The target is the bacterial chromosome partitioning protein ParB.

Target sequence: MTAPPFQSGMRKQYFFRQSPRGLLAWDVDRLVDLTRDLPVRSVPLTEIRELEEHFFGEDEAPTWRSFATHVRLVFEAELAYPIIRASDGAVMDGMHRVTKALVLGRDAIDAVQFATDPAPDHVGCRPDDLPYDEPPDERRR

Starting minibinder: SEFDFSNARSSNNFFIALLRLVFAKERGLDISDEEKRRRLADFVAAQLREFPGPKNQRFFLDLARELFGADFVRYVLRRFREQ

Predicted complex (target, then binder):
Amino acid sequence: MTAPPFQSGMRKQYFFRQSPRGLLAWDVDRLVDLTRDLPVRSVPLTEIRELEEHFFGEDEAPTWRSFATHVRLVFEAELAYPIIRASDGAVMDGMHRVTKALVLGRDAIDAVQFATDPAPDHVGCRPDDLPYDEPPDERRR
Amino acid sequence: SEFDFSNARSSNNFFIALLRLVFAKERGLDISDEEKRRRLADFVAAQLREFPGPKNQRFFLDLARELFGADFVRYVLRRFREQ
Repeated sequence: MTAPPFQSGMRKQYFFRQSPRGLLAWDVDRLVDLTRDLPVRSVPLTEIRELEEHFFGEDEAPTWRSFATHVRLVFEAELAYPIIRASDGAVMDGMHRVTKALVLGRDAIDAVQFATDPAPDHVGCRPDDLPYDEPPDERRR
Repeated sequence: SEFDFSNARSSNNFFIALLRLVFAKERGLDISDEEKRRRLADFVAAQLREFPGPKNQRFFLDLARELFGADFVRYVLRRFREQ
């Protein structure tokens, strides 16, 4: 599986998924708006499949800069904001919150989940070609 | 308040393993306490086995050295060899 590029917490973020039509991207700010009124549920961390995936790839240590950036994002993550899950359970937003909850020794994390996934904002995109110049929503801090 | 390493084997990836080490340092784990030092060293040794690639092992040991010092890393390697 090819991991999407890292997105800074101070910039607009996207959720990516591979498809036969190329890379799909969802604007996380739109996902936050779409999920504002969805019920919040406590989800066991054992159900978060991404925790079992290689974050940096098999035997591919991070650079010190990349590691420090991810550490900062985990420390800054705010567990009061529910993560956002797709209908199949994929984490669309909040993996730094999931990671924080796990290392703090919690068993579960608050989440909202789409019953039906929204259409992607971009299809057949390259991550580098997407707009990133808007400030991120505070929920992702 | 105590550092719980019990779930590291069942829901772990390399970033999480590194992060647990960072959090132990940030939350003030006192390795002058022999039992805490031994538990932390055994955790690191277990991660070296779980992520055996040489780049992963080097980065993990370099991080441990930065956070807890060279003497701690020597202790880790001794325990790793003994297991």

Every structure here is a computer model, and every binding outcome is a prediction from those models, not a measurement.

Trial 1 makes two mutations in the binder's first helix, V22→A and E26→L. The variant is predicted to associate with ParB far less readily than the starting design, which is our running best. Originally, V22 rests against the target's F67 and F75, and E26 also reaches F75. The variant cannot be placed reliably, so we have no new contacts to read. Alanine may be too small to cover those rings, but we cannot separate its effect from the leucine's.

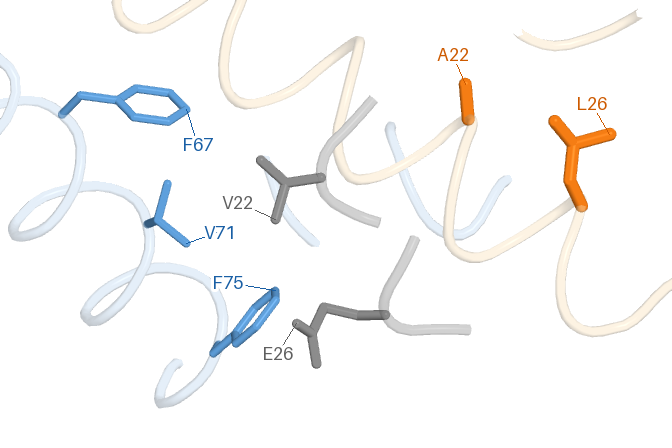
V22→A and E26→L, laid onto the earlier design's pose near target F67, V71 and F75, with old side chains gray, new ones orange and target residues blue. Here and below, any dashes link polar atoms that lie close in one sampled model; the description keeps to bonds found in a majority of the models.

Trial 2 tries L18→E in the same helix, and in the model this binder falls far short of the running best. L18 lies against the target's P62 and F67, both nonpolar. With glutamate, no convincing complex emerges. The likely problem is that a charged group must give up its water to sit there and gets no polar partner in return.

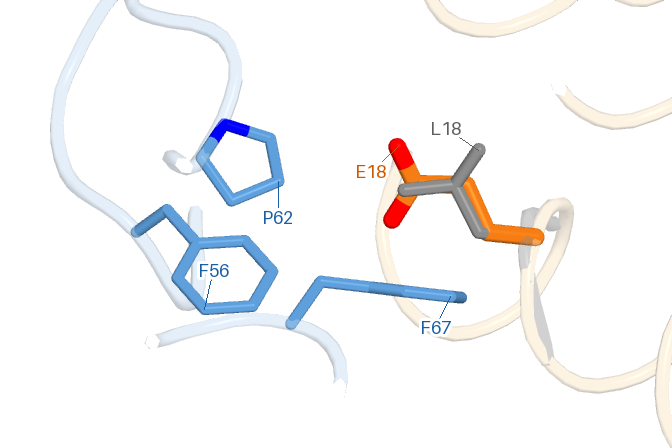
L18→E, with target F56, P62 and F67.

Trial 3 moves to the loop before that helix, with N13→R. On this prediction, binding would be much weaker. The binder's asparagine makes a hydrogen bond to the backbone of target E53, while the arginine variant has no dependable pose. Arginine might seem a good match for an acidic loop, but a backbone hydrogen bond depends on reach and angle, and arginine is probably too long.

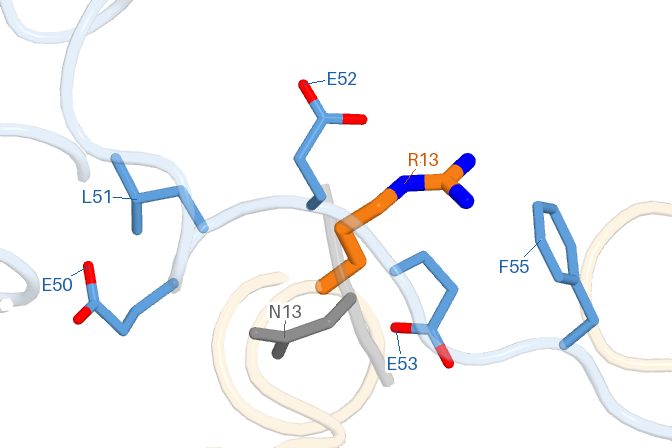
N13→R, with the target stretch from E50 to E53, and F55.

Trial 4 pairs E26→R with F59→A, and the modelled variant engages the target far less readily than the running best. Binder E26 touches target F75, while F59, in the binder's third helix, nestles against target P62, W64 and F67. The variant's position is uncertain. Removing a ring from that aromatic cluster looks costly, though the charge reversal at 26 could also contribute.

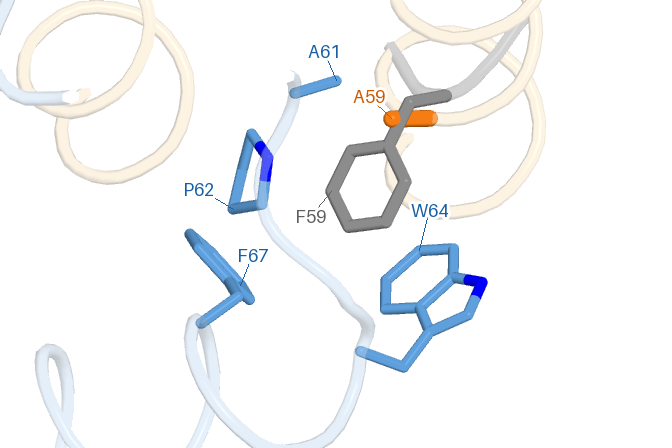
F59→A, with target A61, P62, W64 and F67.

Trial 5 changes only that phenylalanine, F59→I, and the binder is predicted to underperform the running best by a wide margin. Again the model cannot settle on a complex. Isoleucine is hydrophobic, so greasiness alone seems insufficient. I would infer that the target's P62, W64 and F67 suit a broad, flat ring, which neither isoleucine nor alanine supplies.

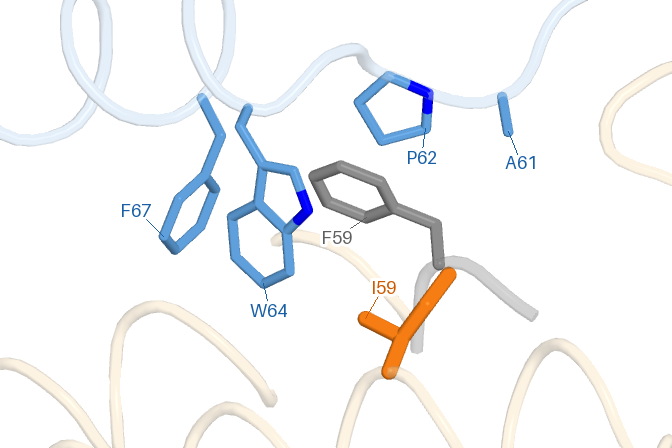
F59→I, with target A61, P62, W64 and F67.

Trial 6 is F15→L, in the binder's first helix. By the calculation, this makes binding stronger. The phenylalanine touches target F55, F56, F67, H70, V74 and T99. Leucine keeps F55, F56, F67 and H70, and lets go of V74 and T99.

Its neighbors shift as well. Binder F14 now meets target F56, and binder N56 gains a hydrogen bond to the backbone of target E60. Binder V22 exchanges target F75 for V71, while binder L19 loses target V74 and V103. Perhaps the smaller side chain lets the helix settle more comfortably, even though it touches less itself. We carry F15→L forward in the new running best.

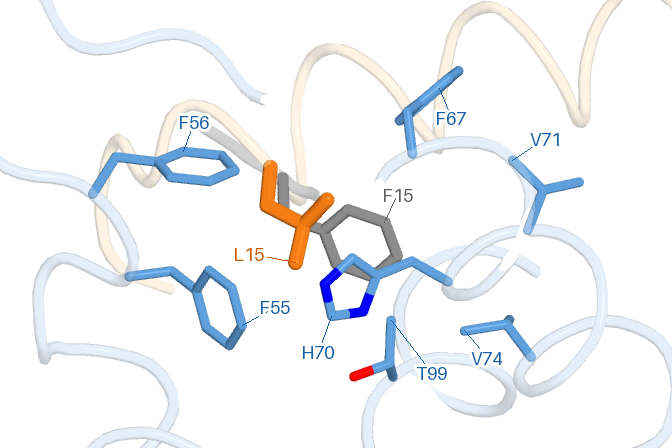
F15→L, with target F55, F56, F67, H70, V74 and T99.

Trial 7 combines N12→D, in the binder's loop, with N56→Q, in its third helix. This variant is expected to associate more readily than the running best. N12 has no lasting contact, and the aspartate only grazes target L102. At binder position 56, glutamine keeps the hydrogen bond from its own backbone to target D59, the contact with that residue, and the hydrogen bond to the backbone of target E60. Being longer, it also leans against E60.

Elsewhere, binder N7 gains hydrogen bonds to the backbones of target L102 and R106, and touches G105. Either mutation could be responsible for the improvement, and both join the running best.

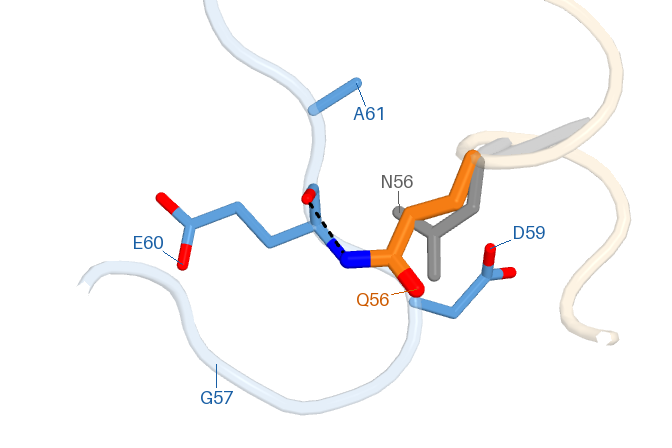
N56→Q, with target G57, D59, E60 and A61.

Trial 8 introduces E26→D and E66→K, and the resulting binder outperforms the running best in the prediction. By now binder E26 has no consistent contact, whereas the shorter aspartate sits against target F75. In the third helix, E66 only brushes target W64, and lysine makes fuller contact. Lysine's long hydrocarbon stem and positive tip both suit a tryptophan ring, which may help, although the credit belongs to the pair. We keep both.

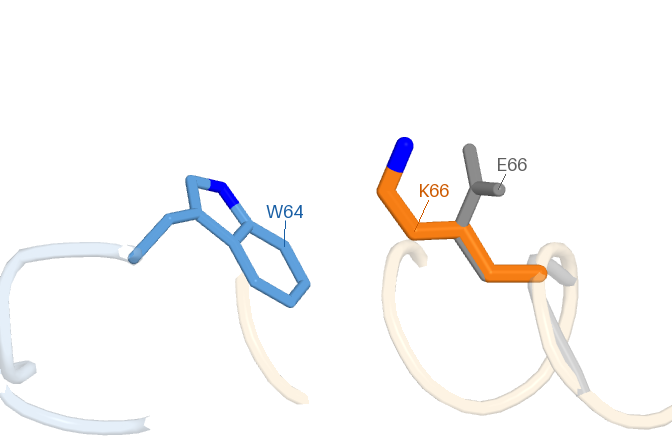
E66→K, with target W64.

Trial 9 makes I16→F and Q56→L. On this prediction, binding would be far weaker. In the first helix, I16 touches target L102, and phenylalanine adds L51 and T99. Leucine at binder position 56, however, loses the hydrogen bonds and contacts with target D59 and E60, and touches only A61.

The binder's loop rearranges too. D12 gains target H54, but N13 loses it, and the hydrogen bonds from binder N7 to target L102 and from binder S11 to target E52 disappear. The extra nonpolar contact apparently cannot pay for the lost polar ones, though we cannot assign the damage to one mutation.

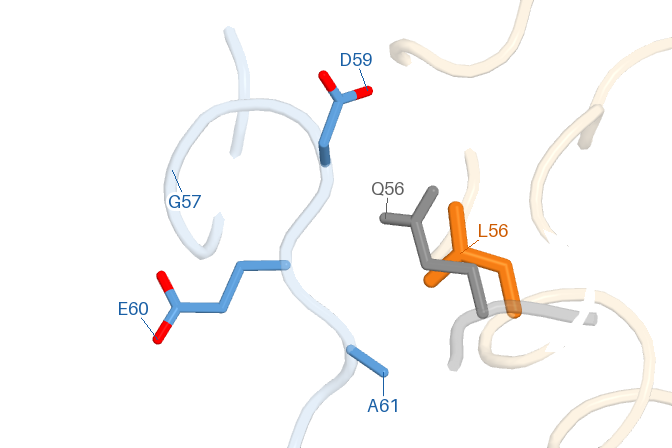
Q56→L, with target G57, D59, E60 and A61.

Trial 10 is L19→A, and the variant is computed to bind much less readily than the running best. Here the binder's L19 rests on target V71. Alanine loses that contact and only skims target T99 and V103. Binder L15 also loses target F67, and binder R27 loses target L104. That suggests the leucine's bulk helps seat the whole first helix.

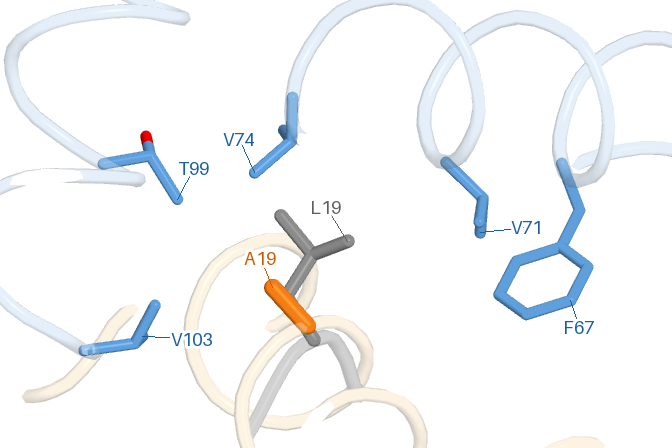
L19→A, with target F67, V71, V74, T99 and V103.

Trial 11 returns to the binder's loop with N13→E, and this design is predicted to do far worse than the running best. N13 now lies against target H54 as well as bonding to the E53 backbone. With glutamate, the model finds no trustworthy arrangement. Since both a positive and a negative replacement fare badly, the site probably favors asparagine's short, neutral amide.

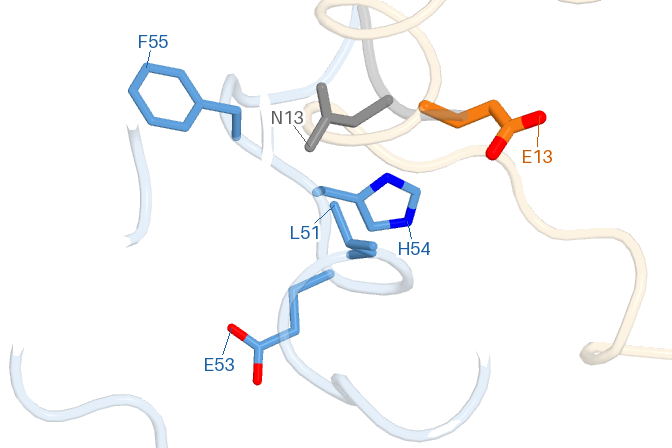
N13→E, laid onto the earlier design's pose, with target L51, E53, H54 and F55.

Trial 12 tries Q56→H alone, and the model says binding would be much weaker. Histidine still touches target D59 and E60 and adds A61, but glutamine's hydrogen bonds are gone. Binder K55 also stops resting against target D59, and binder R27 leaves target L104. Being polar and close is apparently not enough, and the rigid ring may be unable to match the geometry of a flexible amide.

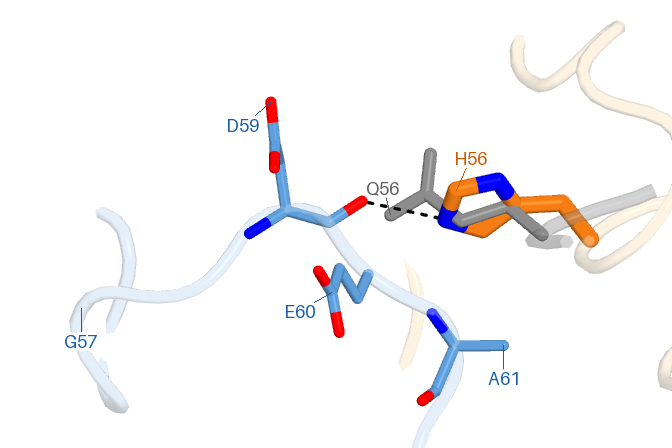
Q56→H, with target G57, D59, E60 and A61.

Trial 13 combines F23→V with Q56→S, giving a variant expected to associate far less readily than the running best. F23, in the binder's first helix, spans target V74, F75, V103 and L104, and valine reaches only V103. Serine keeps the hydrogen bonds to target D59 and E60 but loses the snug contact with them. Binder N13 also loses target H54, and binder F14 loses target P62. Uncovering the hydrophobic patch is a plausible cause, but the serine may share the blame.

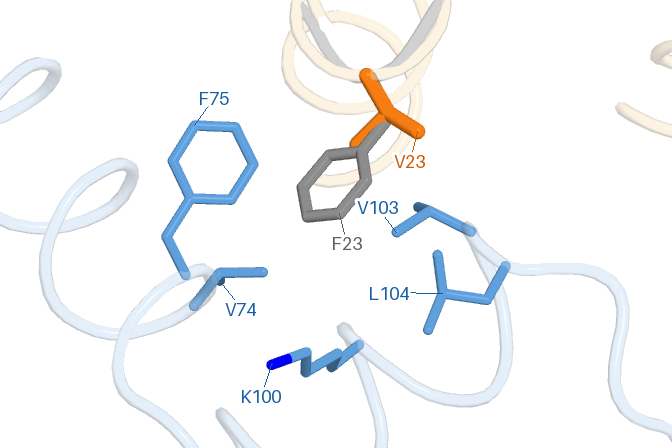
F23→V, with target V74, F75, V103 and L104.

Trial 14 makes R20→K in the first helix and P54→E in the third. This binder underperforms the running best in the model, though more moderately. Lysine touches target V103 just as arginine does. The proline hardly reaches target D59, while glutamate bonds to it through its backbone, which has the amide hydrogen that proline lacks. Those local contacts do not explain the decline. It may reflect losses in the binder's loop, where N7 gives up its hydrogen bond to target L102 and N13 leaves target H54.

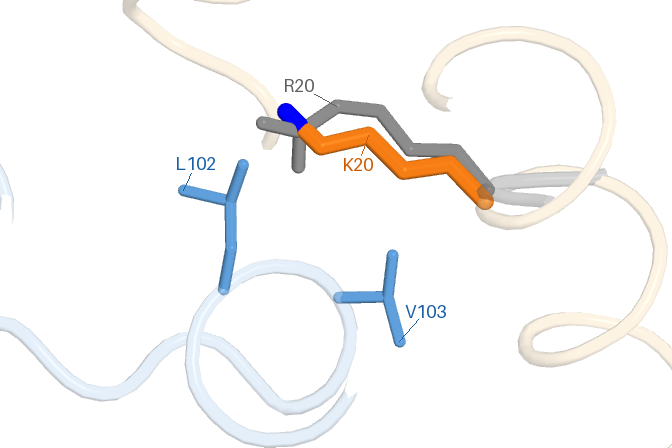
R20→K, with target L102 and V103.

Trial 15 is L63→Y, in the binder's third helix. On this prediction, binding would be far weaker. The leucine fits against target W64 and F67, and the tyrosine variant cannot be positioned with confidence. An aromatic neighborhood need not welcome another ring, and tyrosine may be too large here, or leave its hydroxyl without a partner.

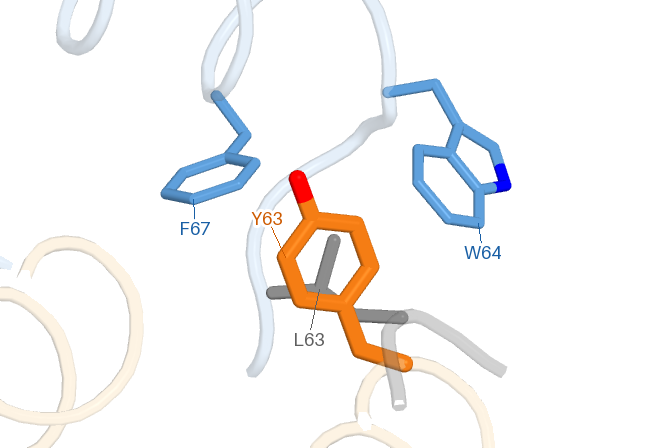
L63→Y, with target W64 and F67.

Trial 16 pairs N7→A with R20→G, and the variant is predicted to bind far less readily than the running best. Binder N7 forms a hydrogen bond to the backbone of target L102, and binder R20 lies on target V103. No reliable complex is found for the variant. Alanine has no side chain amide to offer, and glycine both removes a side chain and tends to loosen a helix, so either could matter.

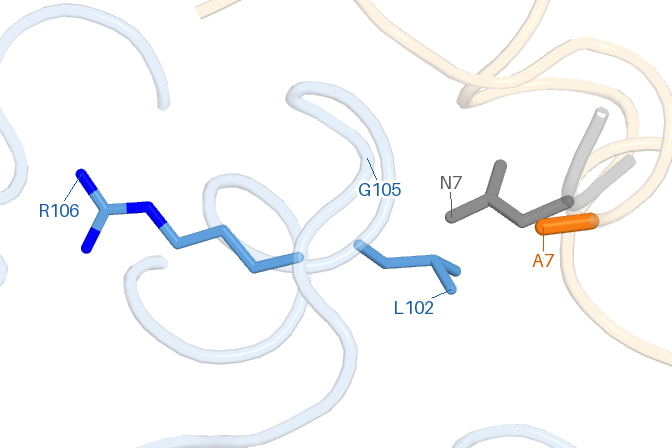
N7→A, laid onto the earlier design's pose, with target L102, G105 and R106.

Trial 17 tries L18→F, and the modelled binder falls well below the running best. Phenylalanine touches the same target residues as leucine, P62 and F67. Binder L19 gains target F67, while binder F14 loses target A61. These small shifts do not account for so large a drop. Taken with the glutamate result, it suggests that position 18 needs both leucine's nonpolar character and its shape.

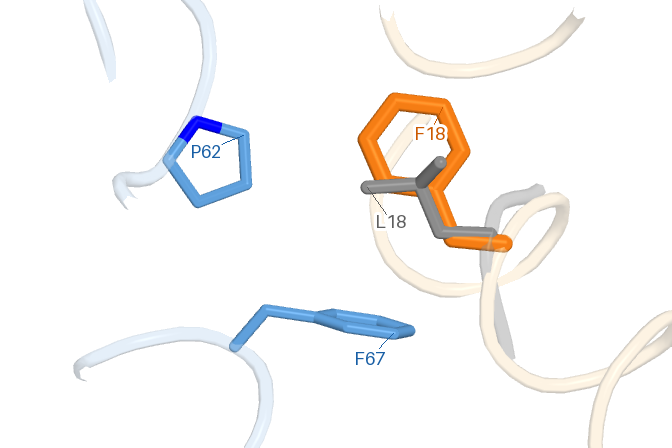
L18→F, with target P62 and F67.

The best design overall is therefore the one from trial 8, carrying N12→D, F15→L, E26→D, N56→Q and E66→K. Its interface is modelled with confidence, and it is predicted to bind far better than the starting design.

Final minibinder: SEFDFSNARSSDNFLIALLRLVFAKDRGLDISDEEKRRRLADFVAAQLREFPGPKQQRFFLDLARKLFGADFVRYVLRRFREQ

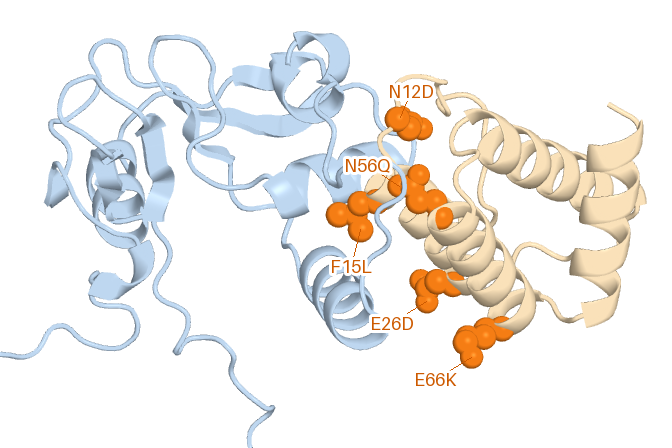
The whole final complex, with the target pale blue, the binder pale orange and the side chains that differ from the start as orange spheres.

So what does ParB want? The predictions favor a well-fitted hydrophobic core. On the binder's first helix, that means leucines at 15, 18 and 19, facing target F55, F56, P62, F67 and V71. Binder V22 and F23 extend the core toward target F75, V103 and L104, though their replacements appear only in paired mutations. On the third helix, the models favor an aromatic ring at 59 and leucine at 63, both against target W64 and F67.

Around that core, they favor neutral amides that bond to the target's backbone: binder N13 to E53, binder Q56 to E60 and, less certainly, binder N7 to L102. Binder D26 and K66 are favored as a pair, beside target F75 and W64.

The predictions argue against charges at binder positions 13 and 18, against removing the bulk at 19 or the ring at 59, and against rings at 15, 18, 56 and 63. On this target, a side chain that fits and preserves its neighbors' contacts is expected to bind better than one that simply touches more.